User: A lone tryptophan sits among the loops of this binding site, which also holds several histidines and arginines. The target is an NlpC/P60 domain-containing protein from Pseudomonadota, and the binder is a 65-residue minibinder.

Target: MSGEERAAEVVAAARALVGVPFRLHGRDRDGLDCVGVAALALGRAAPRGYGLRSGDTAKAADWLKAAGLRPVVEGGAGDLTLVRPGPLQLHLMVGTGAGFVHAHAGLRRVVEMPGESPWPIIGWWRG

Starting binder: MKIYINGKLVGEKDERGVLEVSVENLSDEEIAKLQKIADELIEKGILKPEKVFNLEDVIYFLLQQ

Computed backbone of the complex, before any changes:
């Protein structure tokens, strides 16, 4: 599978999740959080017990590598972006090229946000 | 200050700040209990839903009370 075909596959999988209810620690179509969205979009199992110690980006990177993802310098469609919504928080979104699919805590569902990330981007991950 | 769920330590802070937050050792049933706590806090307007991205954020919130 080419990189473009894989990216399109991930974007399509992510978009199929739009409308699924937001659920803290949700991992299936009855409810998803950001980890659940990433796992289903990439077709990978989400590791249990992700330790979010004060938004520790080094731990998050180790966790993403252990999940089989690799860091990329600049991501795009079909890649995960790791973002920092607040000083002690980390969040994952799937890039679509035109925006991001993610579990939106405020809107209580998975949405696609058009345009640029509203939060600082820490890094990009591909799988 | 320490927070426990079913006898398992999930959060700890001292005067300098948060030392530990983890839901790693919680069972599925204990996770559901924490989800319900979050739902009730959000429903009552005590916890803002746009501020809660991960389950650990609920524990951070409780440590700051």
């Amino acid at each position: 599978m080419s990189g473009e075909e894989r990216a399109a596959e991930v974007v399509a999988a992510a978009r199929a999740l739009v409308g699924v209810p937001f659920r803290l620690h949700g991992r299936d179509r009855d409810g998803l959080d950001c980890v659940g969205v990433a796992a289903l979009a990439l077709g990978r199992a989400a590791p249990r017990g992700y330790g979010l110690r004060s938004g520790d980006t080094a731990k998050a990177a180790d966790w993403l590598k252990a999940a089989g993802l690799r860091p990329v310098v600049e991501g795009g469609a079909g890649d995960l972006t790791l973002v920092r919504p607040g000083p002690l928080q980390l969040h994952l979104m799937v890039g679509t090229g035109a925006g991001f699919v993610h579990a939106h805590a405020g809107l209580r569902r998975v949405v696609e946000m058009p345009g640029e990330s509203p939060w600082p981007i820490i890094g990009w991950w591909r799988g | 200050m320490k927070i426990y769920i079913n006898g398992k330590l999930v959060g700890e802070k001292d005067e300098r700040g948060v030392l530990e937050v983890s839901v790693e050792n919680l069972s599925d049933e204990e996770i559901a209990k924490l989800q319900k706590i979050a739902d009730e806090l959000i429903e009552k307007g005590i916890l803002k839903p746009e501020k809660v991205f991960n389950l650990e954020d609920v524990i951070y919130f409780l440590l700051q009370q």

How do they meet?

Expert: All structures and binding shifts here come from computation, and no measurement confirms them. That tryptophan, target W119, joins P85, Q89 and H91 around binder F53. The binder's first helix lies along target R23, L24 and H25, while binder E20, D28 and D39 pair with target R53, R48 and R23, respectively. Each round is compared with the parent, the best design so far.

User: Can I order D28S/L55M without worrying about losing binding?

Expert: No, binding is predicted to drop, so the parent stays. Binder D28, in the first helix, has a salt bridge to target R48, and binder L55, in the second, rests against target L24 and H25. Serine gives up the charge, and methionine replaces a branched side chain with a more flexible one. Either could matter, but the variant has no reliable placement to show which.

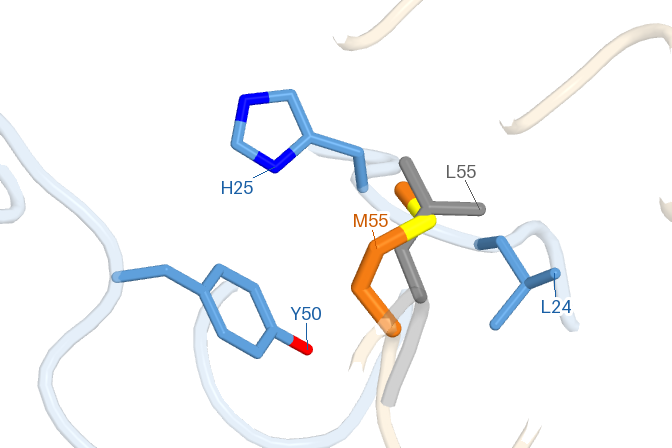
Binder L55M near target L24, H25 and Y50, with the old side chain gray, the new one orange and target residues blue. Throughout, dashed lines are the polar contacts of just the one model drawn; only those that persist from model to model count as bonds in the text.

User: Would F53L leave the binder binding any differently from the parent?

Expert: Yes, much more strongly in the prediction, and this becomes the parent. At this loop position, leucine keeps phenylalanine's contacts with target P85 and H91, gives up Q89 and W119, and reaches A105. A smaller, branched hydrophobic group probably fits here better than a flat ring. Binder E24 also gains a salt bridge to target R53, although binder N54 loses its hydrogen bond to the target L90 backbone.

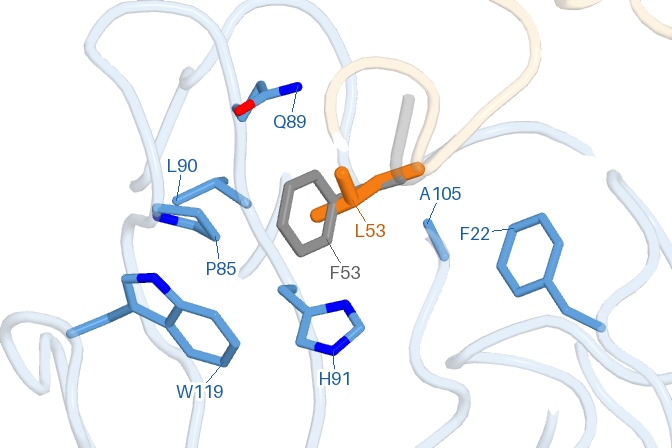
Binder F53L among target P85, Q89, H91, A105 and W119.

User: Evaluate S22T/I31Y: better binder, worse binder, or equivalent?

Expert: A far worse binder, as computed, and neither change is kept. Binder S22, in the third strand, only grazes target R53, while binder I31, in the first helix, leans on target H25. Both changes add bulk, tyrosine much more. The variant cannot be positioned with confidence, so their effects remain entangled.

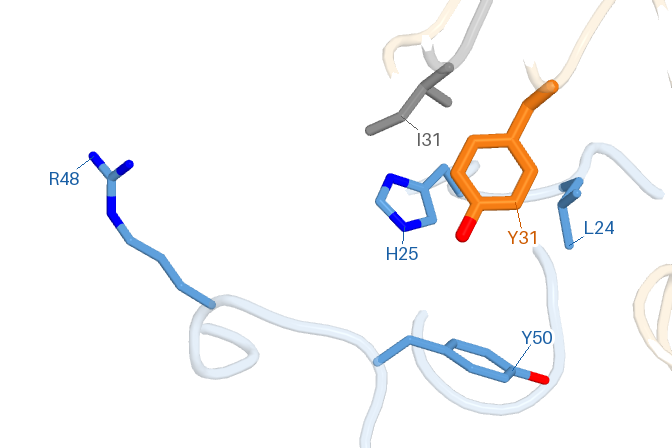
Binder I31Y beside target L24, H25, R48 and Y50.

User: Would D39Y be a step backward for this binder?

Expert: Yes, predicted binding worsens, and the parent stands. This first-helix position trades a salt bridge with target R23 for a ring lying against target R108. The binder shifts, bringing its V23 and I31 onto target L24 but separating its V52 from that leucine and breaking the bond from its K51 backbone to target Q89. In this parent, the new packing apparently fails to repay those losses.

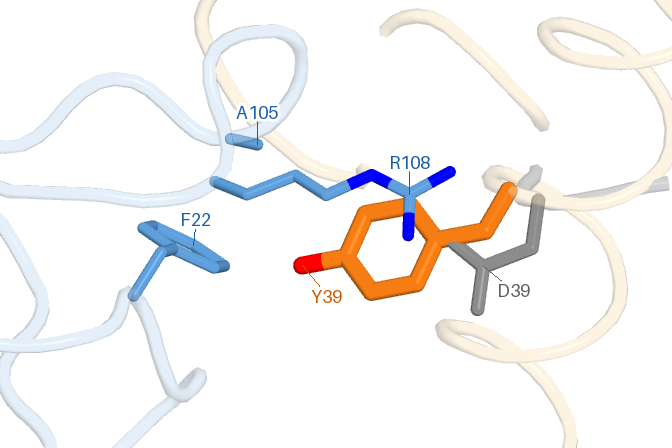
Binder D39Y with target F22, A105 and R108, the old binder overlaid on the new pose.

User: In the computational model, does I31Y alone tighten or loosen the complex?

Expert: It loosens the modelled complex greatly and is dropped. The isoleucine contact with target H25 gives way to no dependable arrangement at all. Tyrosine is thus enough to do the damage without S22T, plausibly because its ring needs more room than this face of the helix has.

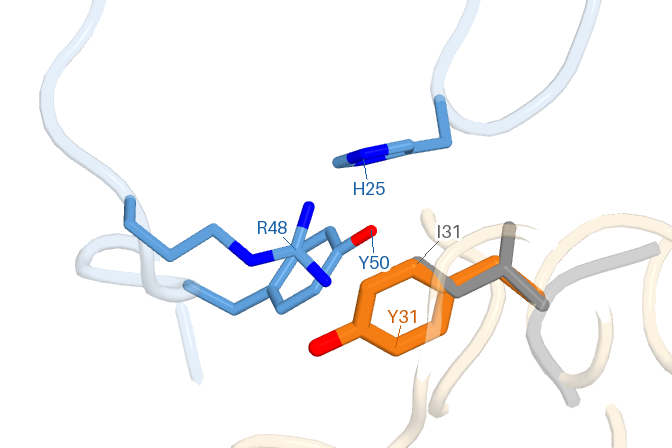
Binder I31Y near target H25, R48 and Y50, the variant overlaid on the earlier pose.

User: Which better describes the E50L variant: a stronger binder than the parent, or a weaker one?

Expert: A much weaker one, by prediction, so glutamate stays. Binder E50 is a loop residue that just brushes target A105 and G106. With leucine, the backbone there bonds to target G106, and binder K51 bonds to the target A105 backbone. However, the binder moves, breaking the salt bridges from its E24 to target R53 and its D39 to target R23. The local gain seems to come at the expense of more distant contacts.

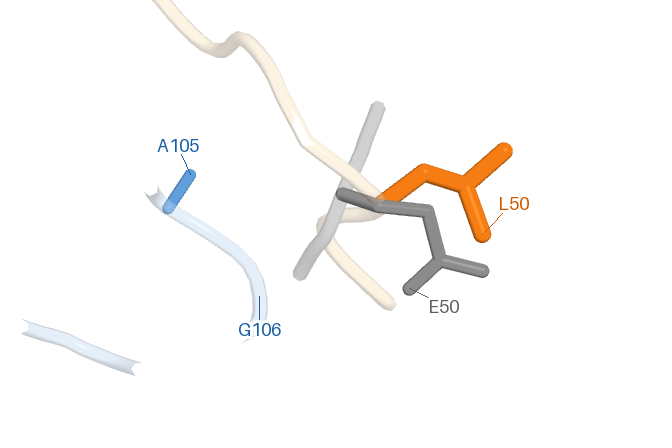
Binder E50L beside target A105 and G106.

User: Can I order V23E/I31Y/D39Y without risking binding?

Expert: No, binding is expected to fall sharply, and the parent remains. In the parent, binder loop residue V23 touches target Y50, binder I31 meets target H25, and binder D39 pairs with target R23. No trustworthy complex emerges for the variant. I31Y behaves this way alone, so little can be learned about its companions.

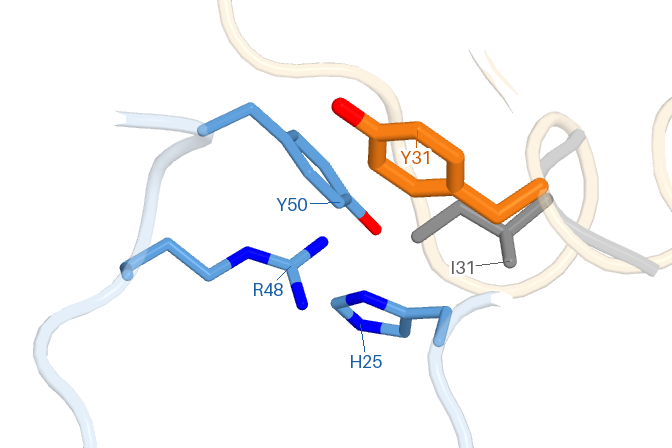
Binder I31Y with target H25, R48 and Y50, the variant superposed on the earlier pose.

User: Would V23E/I31Y bind any differently from the parent?

Expert: Yes, far more weakly in the model, so it too is set aside. Keeping binder D39 available for target R23 does not restore a credible placement. Nor does glutamate, replacing the valine against target Y50, make up for the tyrosine introduced beside target H25.

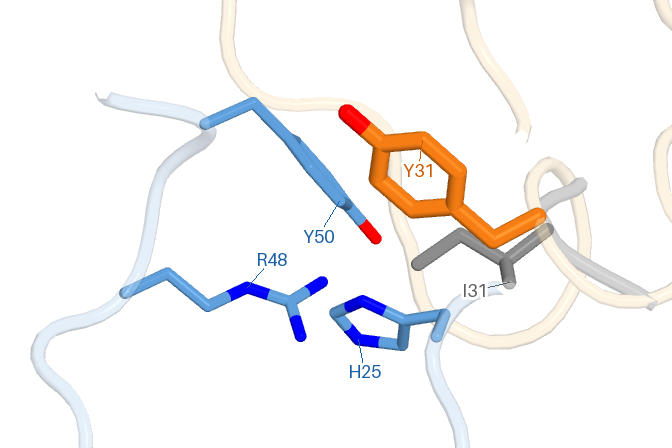
Binder I31Y against target H25, R48 and Y50, with the variant placed on the earlier pose.

User: How does I31K/V58L rate: better, worse, or equivalent?

Expert: Far worse in predicted binding, and the parent is unchanged. Binder V58, in the second helix, has only slight contact with target L24. Lysine at binder 31 puts a long, positive side chain near target H25 and R48, which could bring crowding or repulsion. That is tentative, since the docking is uncertain and V58L may contribute.

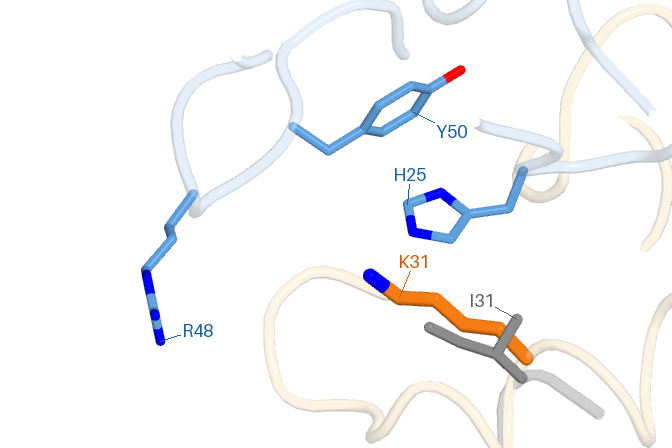
Binder I31K near target H25, R48 and Y50.

User: Would I31A/I42F be a step backward?

Expert: No, a predicted step forward, and both changes enter the parent. Binder A31 sits against target L24, where isoleucine meets H25. Farther along the helix, binder F42 rests on target G106, where isoleucine only skims R108. The binder repositions: its V23 packs against target L24 and bonds through its backbone to H25, while its Q35 moves from target R23 to R108. Alanine may make room for this seating, but neither change is tested alone.

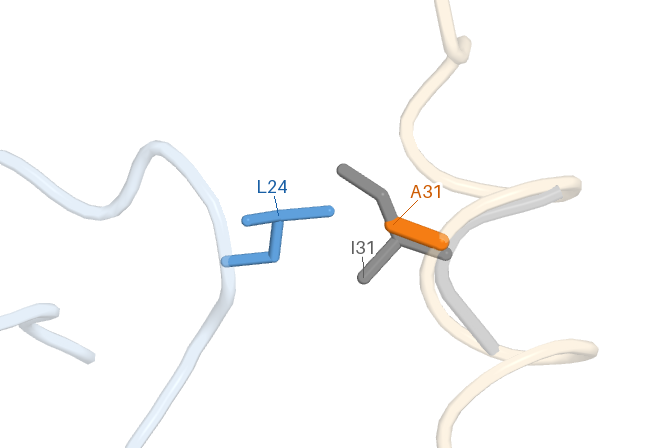
Binder I31A beside target L24, the old binder overlaid on the new pose.

User: Does D39Y/F42I/D57F tighten or loosen the modelled complex?

Expert: It tightens the modelled complex, and this is the new parent. Binder D39, by now paired with target R108, becomes a tyrosine that lies against that arginine and hydrogen-bonds to the target A105 backbone. Binder 42 returns to isoleucine, only lightly touching target G106. In the second helix, binder F57 keeps aspartate's packing against target Q89 without its hydrogen bond. Binder V21 also gains backbone bonding to target S54.

Since D39Y alone lowers predicted binding in an earlier parent, its value may depend on the new seating, or the other changes may supply the gain.

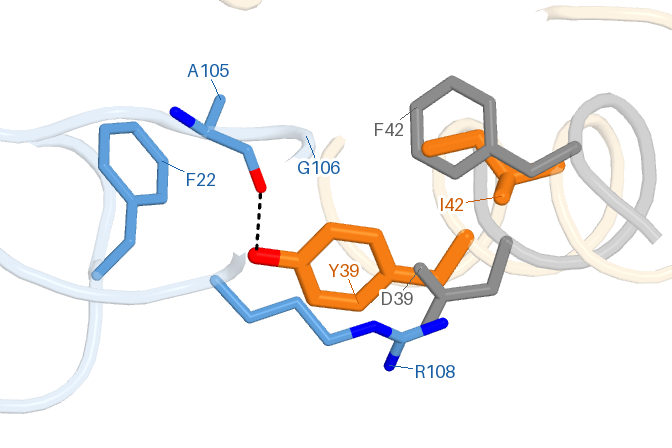
Binder D39Y/F42I with target F22, A105, G106 and R108.

User: Is the L19W/V21Q/L53G variant a stronger binder than the parent, or a weaker one?

Expert: A much weaker one, as modelled, and none of it carries forward. In the third strand, binder W19 touches target L88 just as leucine does, but binder Q21 loses valine's contact with L88 and its backbone bonds to target S54, bonding to the R53 backbone instead. Binder L53 in this parent nestles among target P85, H91, H104 and W119 and bonds to the A105 backbone, whereas glycine hardly reaches that pocket. Emptying it is a likely cost, though the strand changes may share responsibility.

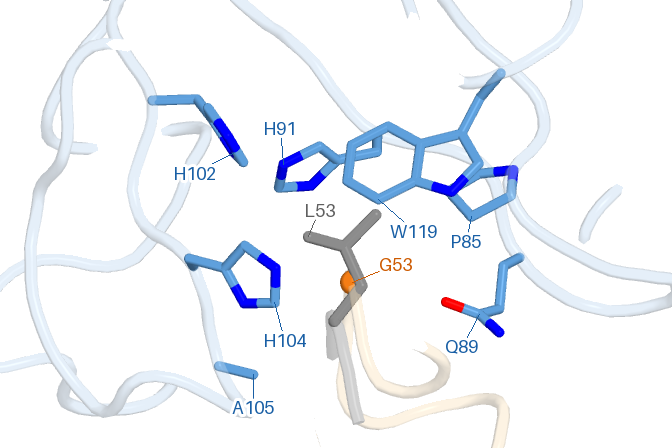
Binder L53G among target P85, H91, H104, A105 and W119.

User: Can I order V23E by itself and expect binding to hold?

Expert: No, computed binding drops, so valine stays. Binder V23 packs against target L24 and bonds through its backbone to H25. Glutamate instead lies by target S54 and forms a salt bridge with K59, close to the like charge of target D56. Binder V21 also loses its bonds to target S54. The new charge pair seems a poor exchange for hydrophobic packing and backbone bonding.

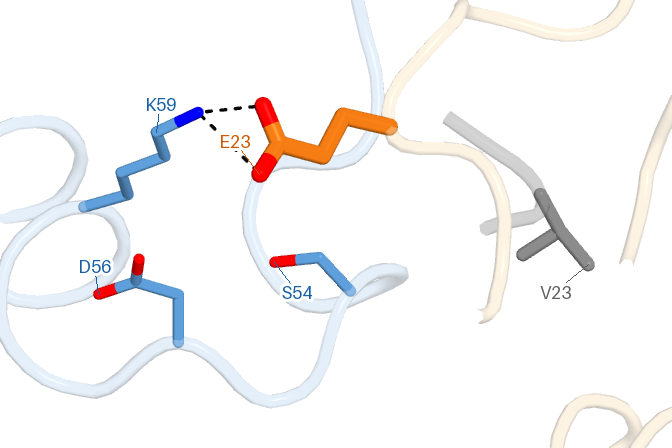
Binder V23E with target S54, D56 and K59, the old binder overlaid on the new pose.

User: Would A31E make any difference to binding?

Expert: Yes, it is predicted to bind far more weakly, and alanine is retained. Glutamate keeps the contact with target L24 and adds packing and a hydrogen bond to H25. Meanwhile, the binder L26 backbone loses its own bond to target H25, and binder N54 lets go of target Q89. The contacts do not fully explain so large a drop, but it fits the idea that this position has little room.

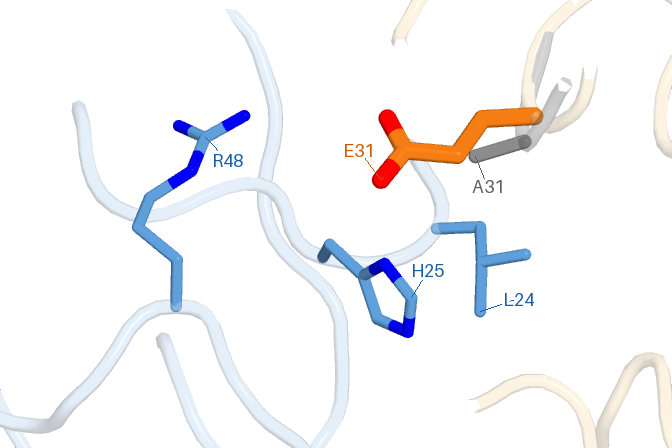
Binder A31E beside target L24, H25 and R48.

User: Evaluate Y60W: better, worse, or equivalent?

Expert: About equivalent in the prediction, so the parent keeps tyrosine. Binder Y60, in the second helix, covers target P87 and L88, while tryptophan retains only P87. Binder V18 picks up contact with target L88 as binder L19 loses it. Either ring appears acceptable here, with no evident return on the extra size.

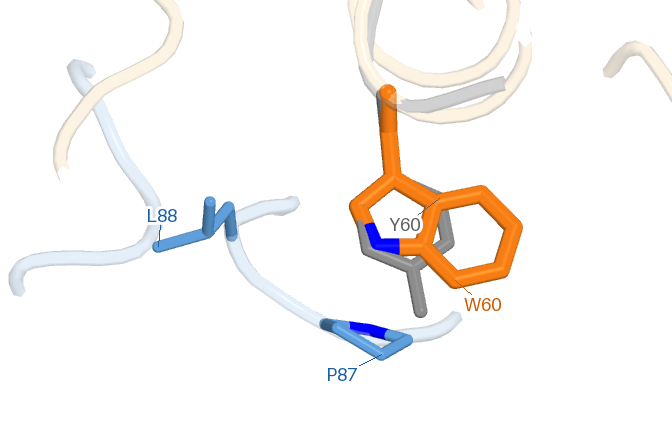
Binder Y60W next to target P87 and L88.

User: Would S22T/V23E/A31Y set this binder back?

Expert: Yes, modelled binding worsens greatly, and the parent holds. Binder T22 largely loses serine's contact with target R53, binder E23 leaves target L24 for a salt bridge with K59, and binder Y31 spreads over target L24 and H25. The backbone bonds from binder V21 to target S54 and binder L26 to target H25 disappear, as does the pairing of binder E24 with target R53. Added bulk may be prying this region out of alignment.

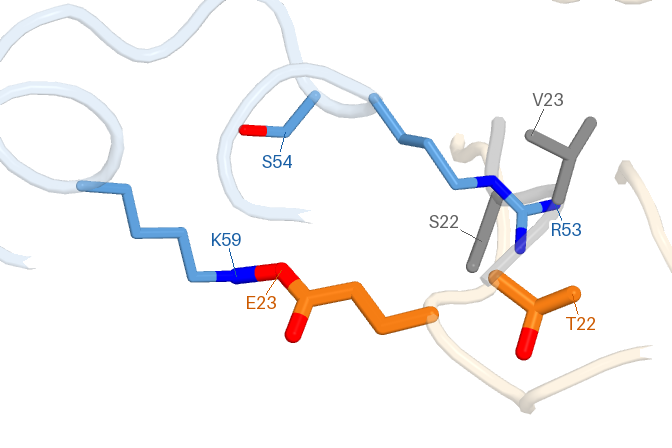
Binder S22T/V23E with target R53, S54 and K59, the old binder overlaid on the new pose.

User: In the model, does V23E/A31Y tighten or loosen the complex?

Expert: It loosens the predicted complex greatly and is not kept, so the loss does not require S22T. Binder E23 again abandons target L24 for K59, also bonding to S54. Binder Y31 touches target L24 and H25 and bonds to R53, but binder V21 loses its bonds to target S54. The drop exceeds that of V23E alone, pointing again to a large side chain at binder 31.

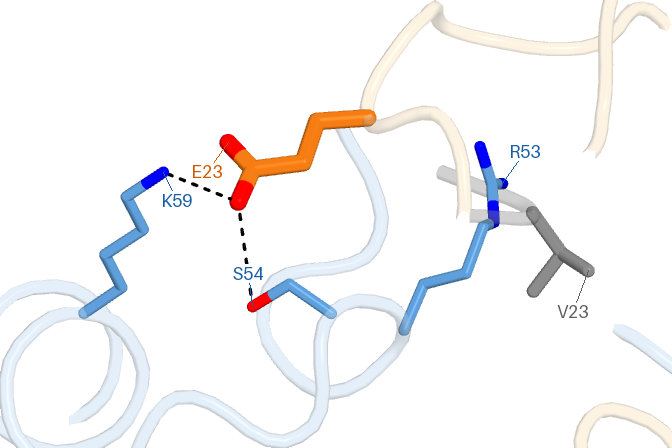
Binder V23E near target R53, S54 and K59, the old binder superposed on the new pose.

User: Which design comes out best, and what does this target want?

Expert: The parent formed by D39Y/F42I/D57F is best. It differs from the start by I31A/D39Y/F53L/D57F and is predicted to bind far better, with a confidently modelled interface.

Final binder: MKIYINGKLVGEKDERGVLEVSVENLSDEEAAKLQKIAYELIEKGILKPEKVLNLEFVIYFLLQQ

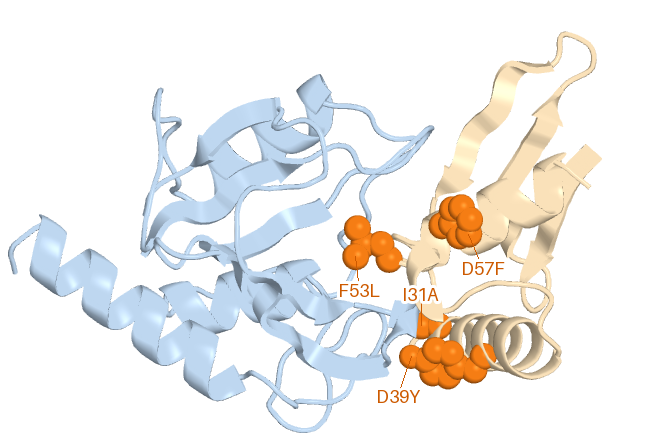
The final complex, target pale blue and binder pale orange, with side chains that differ from the start shown as orange spheres.

The predictions favor leucine at binder 53, filling the pocket of target P85, H91, H104 and W119, which is the clearest gain from a single change. They favor a small residue at binder 31 and valine at binder 23, both against target L24, with backbone bonds from binder V23 and L26 to target H25 and from binder V21 to target S54.

Around these, the best model has acidic binder residues facing target arginines: E20 and E24 at R53, D28 at R48, and E43 at R108. Either tyrosine or tryptophan serves at binder 60, by target P87. Binder Y39 against target R108 and binder F57 against target Q89 are supported only as part of a combination.

The predictions argue against long or bulky side chains at binder 31, glutamate at 23, leucine at 50 and, less certainly, glycine at 53. They give little reward for a new local contact that comes with the loss of established packing and bonds elsewhere.